Side chains at the interface of a minibinder and GpsA

The surface this binder covers is built mainly from helices, with loops at its edges, and it mixes nonpolar side chains with many arginines and glutamates. It belongs to glycerol-3-phosphate dehydrogenase [NAD(P)+], or GpsA, from Methanothermobacter thermautotrophicus. The binder is a helical protein of 105 residues.

Target sequence: MMVTVIGAGSFGTAIAQVLSWNAEMVRLMARRSEVVENINRTRENSAYHPGVKLRDNIEATLMDGSVLEESEYVFMAVPSGNLRSIVRSMNSSLEDKKIVSCIKGIEHPGLKTMSSVIREETGSRTVFSISGPNFADELIRGMTSGITVGASTRYAREIAGLLKSPRIILDHSENVEGVEFCGILKNVYAVAMGILDGQITGENHRHSLLTLCFREMNLILNEMGYGELHDRFCGFGDFLLTSTTDKSRNRTLGLMLGKKMRLSEDSTITIESLRSIRAIRELTEGLELPVLEMVYQTMQEPENVNLYIREFQERISRPEF

Starting binder: SEKEKIVEEFQKRMEEARKLLEEAAETGDREQAEELIEEAWEIAREARDYAEELGDPKLEARAWWMEEEIAYTHQEIAKEFGDKRQARKSWRIFYRAFLQIRKLR

Structure prediction before any mutation:
């Protein structure tokens, strides 16, 4: 089976490497000819994964819908803000494909999931998702990773076959959008934990706050009809990974806010975190979400972070029983 | 009416900026992408001027959302070409626009 990955960034290259163990060939679409040449000539994507050798059955190409003709499965790993235009530019070539979104973002305006954007542009009914605790640098090196597959059972089995490895642990949900939403929500709560870690030390306190963040994440999931996903790799697993490690860019953003550090730093800062926080706040209007409220206030007035943390702590100190 | 004409000019600029931004996101040529981004910025500032003339907070918020989208797209382009300086600049511009929307709500 031939598989195409659209997007040769950090995660797209990593997932192409995973797929290369089970697919006959993996086509990896990149925007830049330099990336295509780097991969095809040297078996590396040096811009994103320096020193990692890619398997010989990965072939990089430029963005061109005609390349999709032989592929049954297409994995989307482009930035969320670019997804609609990329899908639109290839629309007829994607119409009959089984499309798996790897993107942990939401479209603005309109607040649409990536699978929803793909369905709108292509009319396809075979649009799926994957998400989980998957730092790309660990995934590409064959380190053990858990992945949730969001698809109907038939297609989940096919996707599992493409991802199969002794080092890949899979779980499943038929709720495609729920899997995507977990990936969006965990970014918000990773920022929250970063803010709190910047001001609050002590492992008992930290882990109590992790519990409250996860409960609030689950409240949102339940409200949206996705409650079954809380204990999946895309839910608890990804939340825990991104909320507790220094490698998480969202936690790093939160840490900078909590320590009142200047936000003008390097390219590791993600605009997607700000977009996700605003989007979730809009989608959850009317719900009482003290963690999200603290995060949003802090993002708007970072100089007042001490006040917002104090107000948050005061609010959670009151017994609800 | 005069107000209706200003709204029409606003909408025209918003649609034009959106199209320029889509082209910038699609091109693989760095110089072309930068030119399209620059033009999109000029058009977006015109749209914001019309929204401010109308004094309509909802239209002003939409104009700032367009500036957020331009900054986001520019950062993604900068990352793709390894331009860390521009990526940091784009972040700061995005955040400035993000804060302006807060003031309008």

Every structure and every change in binding here comes from computation, not measurement. Each mutant is made from, and compared with, the parent, meaning the best design so far.

1. Suppose E22Y+R92Y is introduced into the binder. What happens to its binding? Result: It probably weakens. In the parent, E22 on helix 1 forms a salt bridge with target R88, while R92 on helix 4 only grazes target S264. The mutant cannot be placed reliably on the target. Losing the charge pair is a plausible cost, but either tyrosine could be responsible. The parent stays.

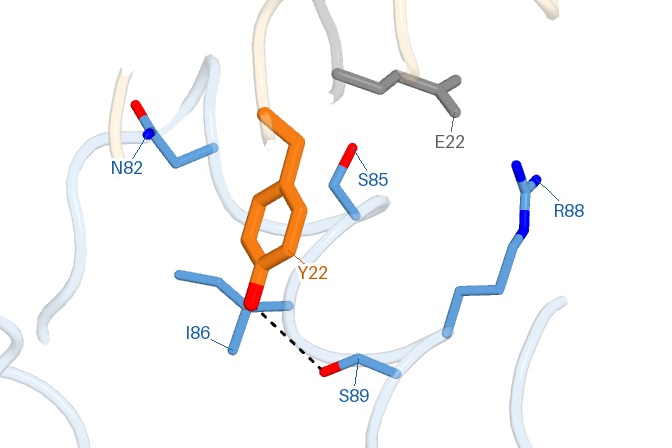
E22Y near target N82, S85, I86, R88 and S89, with the old side chain gray, the new one orange and target residues blue. Each close-up shows one of several predicted models, with close polar atoms joined by dashes; the text counts only contacts that most of the models share.

2. Does R18D+R105M weaken the interaction with the target? Result: Yes, it is predicted to. Binder R18, on helix 1, sits near the like charge of target R88, and R105, at the binder's tail, pairs with target E282. The mutations remove a possible repulsion along with an attraction, but the mutant's position is too uncertain to show which matters more. Neither is kept.

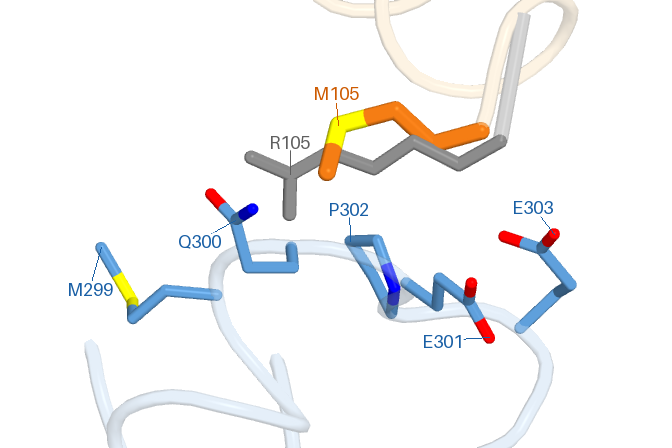
R105M beside target M299, Q300, E301, P302 and E303, with the parent overlaid on the mutant's pose.

3. What do you predict A61R+R105E does to target engagement? Result: Engagement is probably stronger. On helix 3, A61 has no steady partner, and R61 just reaches target E285. Binder E105 trades the bridge to target E282 for bridges to R278 and R281, and it both hydrogen-bonds to and rests against target Y296. These contacts suggest that an acid suits the tail, although neither mutation is tested alone. Despite losing contacts with target R31, this mutant becomes the parent.

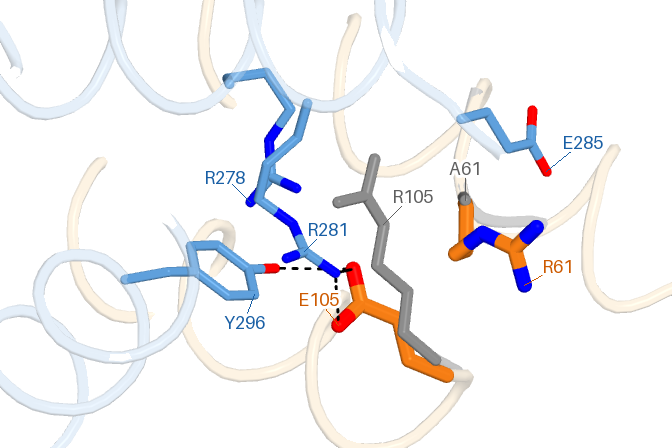
A61R+R105E with target R278, R281, E285 and Y296, the parent overlaid on the mutant's pose.

4. Suppose we make F94Y. How does binding respond? Result: It likely weakens. F94, on helix 4, lies against target I271, L274 and R275. Tyrosine adds only a hydroxyl, yet the model no longer finds a dependable bound arrangement. Perhaps this largely nonpolar patch has no room or partner for a polar group. F94 stays.

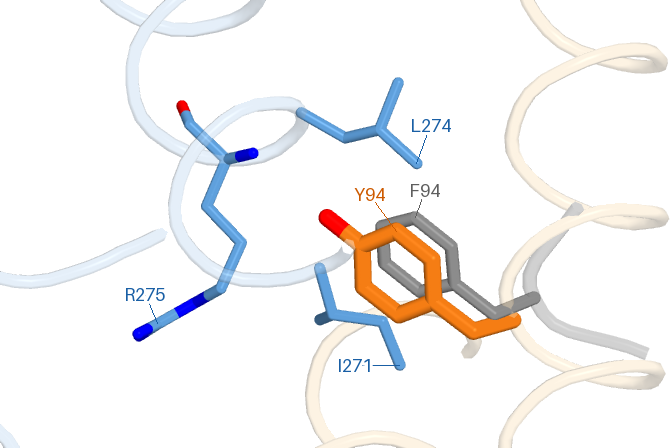
F94Y with target I271, L274 and R275.

5. Does Y72V weaken the interaction? Result: Yes, the modelled interaction weakens. Y72 extends from helix 3 to target I271 and R275, two of the residues that binder F94 also touches. A short, branched valine probably cannot cover the same surface, though the mutant's own contacts are uncertain. We keep Y72.

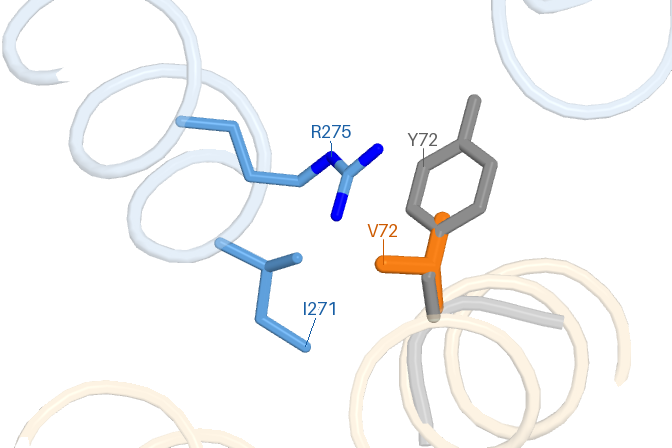
Y72V with target I271 and R275, the parent overlaid on the mutant's pose.

6. Can you predict the consequence of Q75F for engagement? Result: Probably much stronger engagement. Q75, on helix 3, only brushes target E265, D266 and I271, whereas F75 settles against D266, T268 and I271. Nearby, binder K79 switches its hydrogen bond from target T268 to the backbone of D266. The ring appears to fill space that glutamine leaves loosely occupied, extending the nonpolar cover over target I271. Q75F is carried forward.

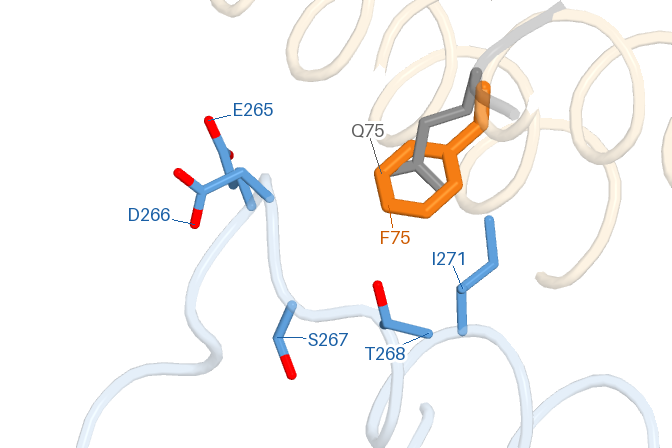
Q75F with target E265, D266, S267, T268 and I271.

7. Suppose E69M+Y72I is introduced. What becomes of binding? Result: It probably weakens a great deal. In the parent, E69 on helix 3 bridges to target R275 and touches H108 and P109, while binder Y72 meets target I271, E272 and R275. No trustworthy complex emerges for the mutant. Removing both an acid and a ring from around target R275 may explain the size of the loss. The parent is unchanged.

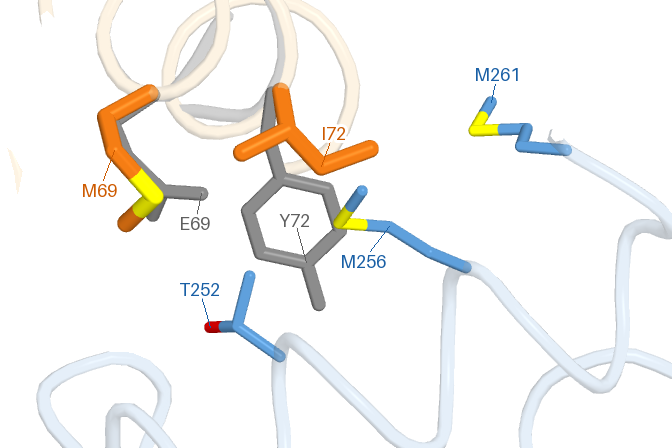
E69M+Y72I with target T252, M256 and M261, the parent overlaid on the mutant's pose.

8. Does E69D+F98Y loosen the binder's hold? Result: Yes, a weaker hold is predicted. The shorter D69 keeps the bridge to target R275 but loses H108 and P109. On helix 4, F98 lies against target L274, R278, Y296 and Q300. Tyrosine there adds hydrogen bonds to Q300 and the L274 backbone but gives up Y296 and a backbone hydrogen bond to R278. The lost packing may outweigh the new bonds, and neither mutation is kept.

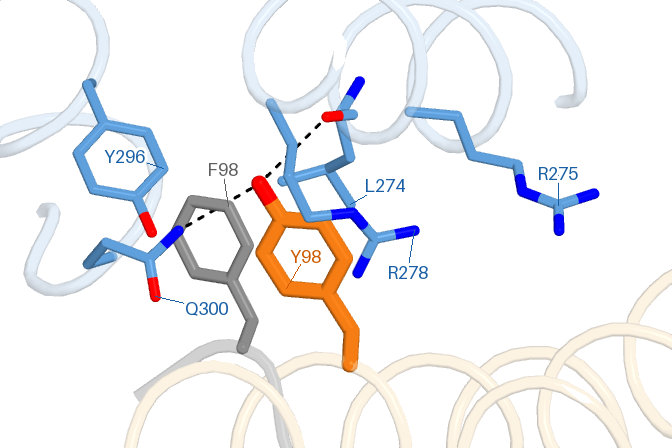
F98Y with target L274, R275, R278, Y296 and Q300.

9. What would you predict for engagement with E69S+F98M? Result: Probably far weaker engagement. Serine lacks the charge that pairs binder E69 with target R275, and methionine lacks the flat ring that F98 sets among target L274, R278, Y296 and Q300. Either loss could matter, and the mutant's placement is too doubtful to tell us more. The parent stands.

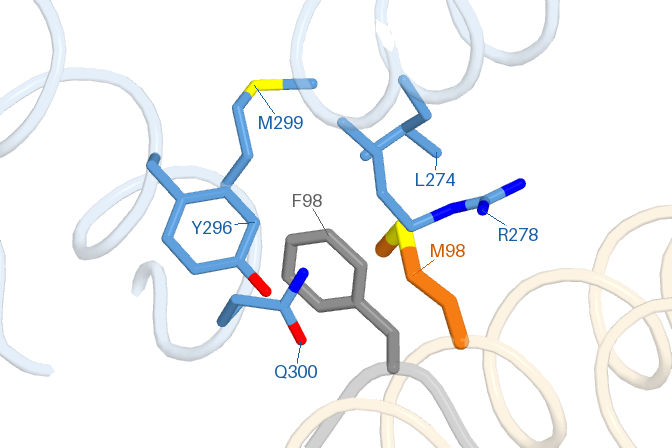
F98M with target L274, R278, Y296, M299 and Q300.

10. Suppose the binder receives F98W+L99R. What happens to its binding? Result: It likely improves. W98 retains the partners of phenylalanine, adds target I277 and M299, and hydrogen-bonds to the backbone of target L274. Next to it on helix 4, R99 leans on target Q300 as leucine does, while binder R102 loses its hydrogen bond to that residue. The broader ring is the likelier source of the gain, but the pair does not prove it. Both mutations enter the parent.

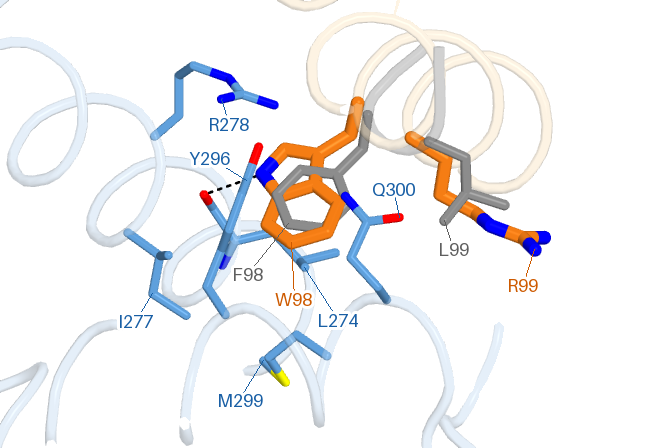
F98W+L99R with target L274, I277, R278, Y296, M299 and Q300.

11. Does F94M weaken the interaction? Result: Yes, the computed interaction weakens sharply. Of the three target residues under F94, methionine holds only I271, letting go of L274 and R275. The binder also shifts, and its E22 loses the bridge to target R88. Being nonpolar seems insufficient here, and the rigid ring may help seat the binder. F94 remains.

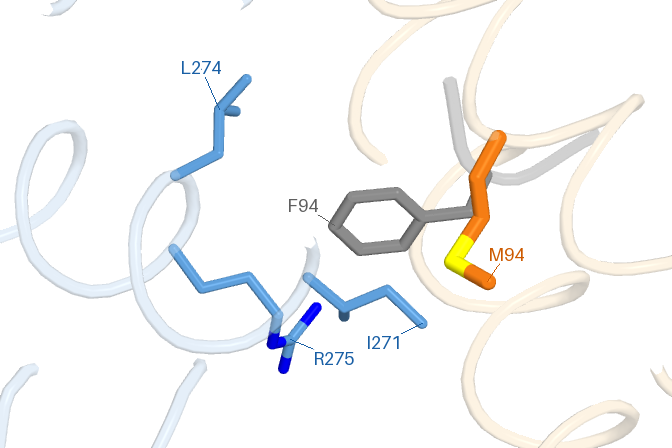
F94M with target I271, L274 and R275.

12. How do you predict F94G+R99L affects engagement? Result: It is probably much weaker. G94 makes no lasting contact with the target, while the restored L99 touches target Q300 just as arginine does. Suspicion therefore falls on glycine, which vacates the patch at target I271, L274 and R275 and tends to destabilize helices, although position 99 may contribute. Neither mutation goes forward.

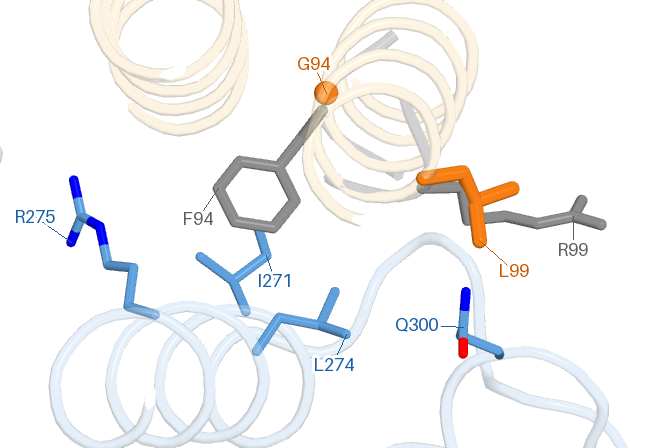
F94G+R99L with target I271, L274, R275 and Q300.

13. Suppose we introduce W65Y. What does binding do? Result: It probably changes very little. W65, on helix 3, spreads across target H108, P109, L111, R278, A279 and E282. Tyrosine keeps only R278 and E282, but it gains a hydrogen bond to E282, and binder Y72 gains one to target E272. These bonds may offset the smaller footprint. With no clear gain, the parent keeps W65.

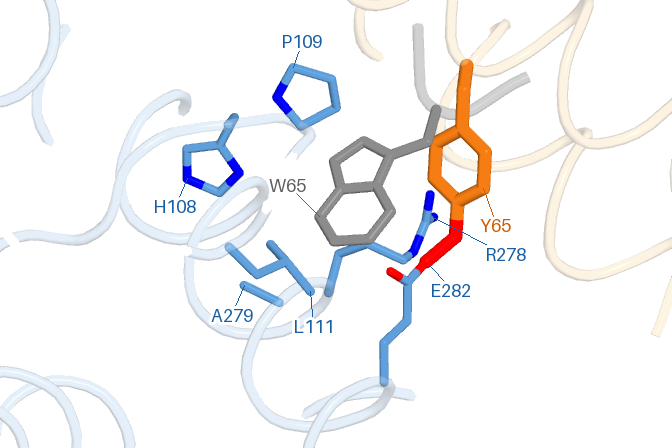
W65Y with target H108, P109, L111, R278, A279 and E282.

14. Does R61N weaken the interaction? Result: Yes, it is expected to. In this parent, R61 forms salt bridges with target E282 and E285. The shorter, neutral asparagine finds no steady partner, and the bridge from binder E22 to target R88 also disappears. Reach and positive charge both seem useful opposite these glutamates, and R61 is retained.

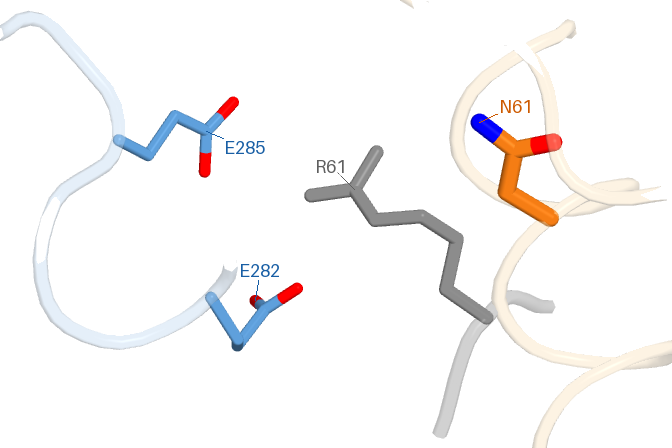
R61N with target E282 and E285.

The best design overall is mutant 10, which carries A61R+Q75F+F98W+L99R+R105E and is predicted to bind far better than the start.

Final binder: SEKEKIVEEFQKRMEEARKLLEEAAETGDREQAEELIEEAWEIAREARDYAEELGDPKLERRAWWMEEEIAYTHFEIAKEFGDKRQARKSWRIFYRAWRQIRKLE

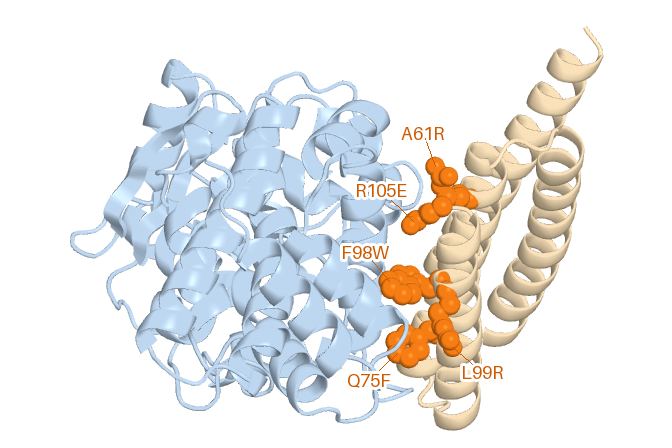
The whole final complex, with the target pale blue, the binder pale orange and the side chains that differ from the start as orange spheres.

So what does this target want from a binder? The predictions favor aromatic rings on helices 3 and 4. Binder Y72, F75 and F94 gather around target I271, and W98 spans target L274, I277, Y296 and M299. The evidence is most direct at positions 72, 75 and 94, each tested alone, while position 65 accepts tyrosine about as well as tryptophan.

Around those rings, the predictions favor matched charges: binder R61 opposite target E282 and E285, binder E69 opposite target R275, binder E105 opposite target R278 and R281, and binder E22 opposite target R84 and R88. Support for the three glutamates, as for W98 and R99, comes only from paired mutations.

The models argue against removing those charges, putting a branched aliphatic residue at position 72, or replacing F94, where even an added hydroxyl is costly.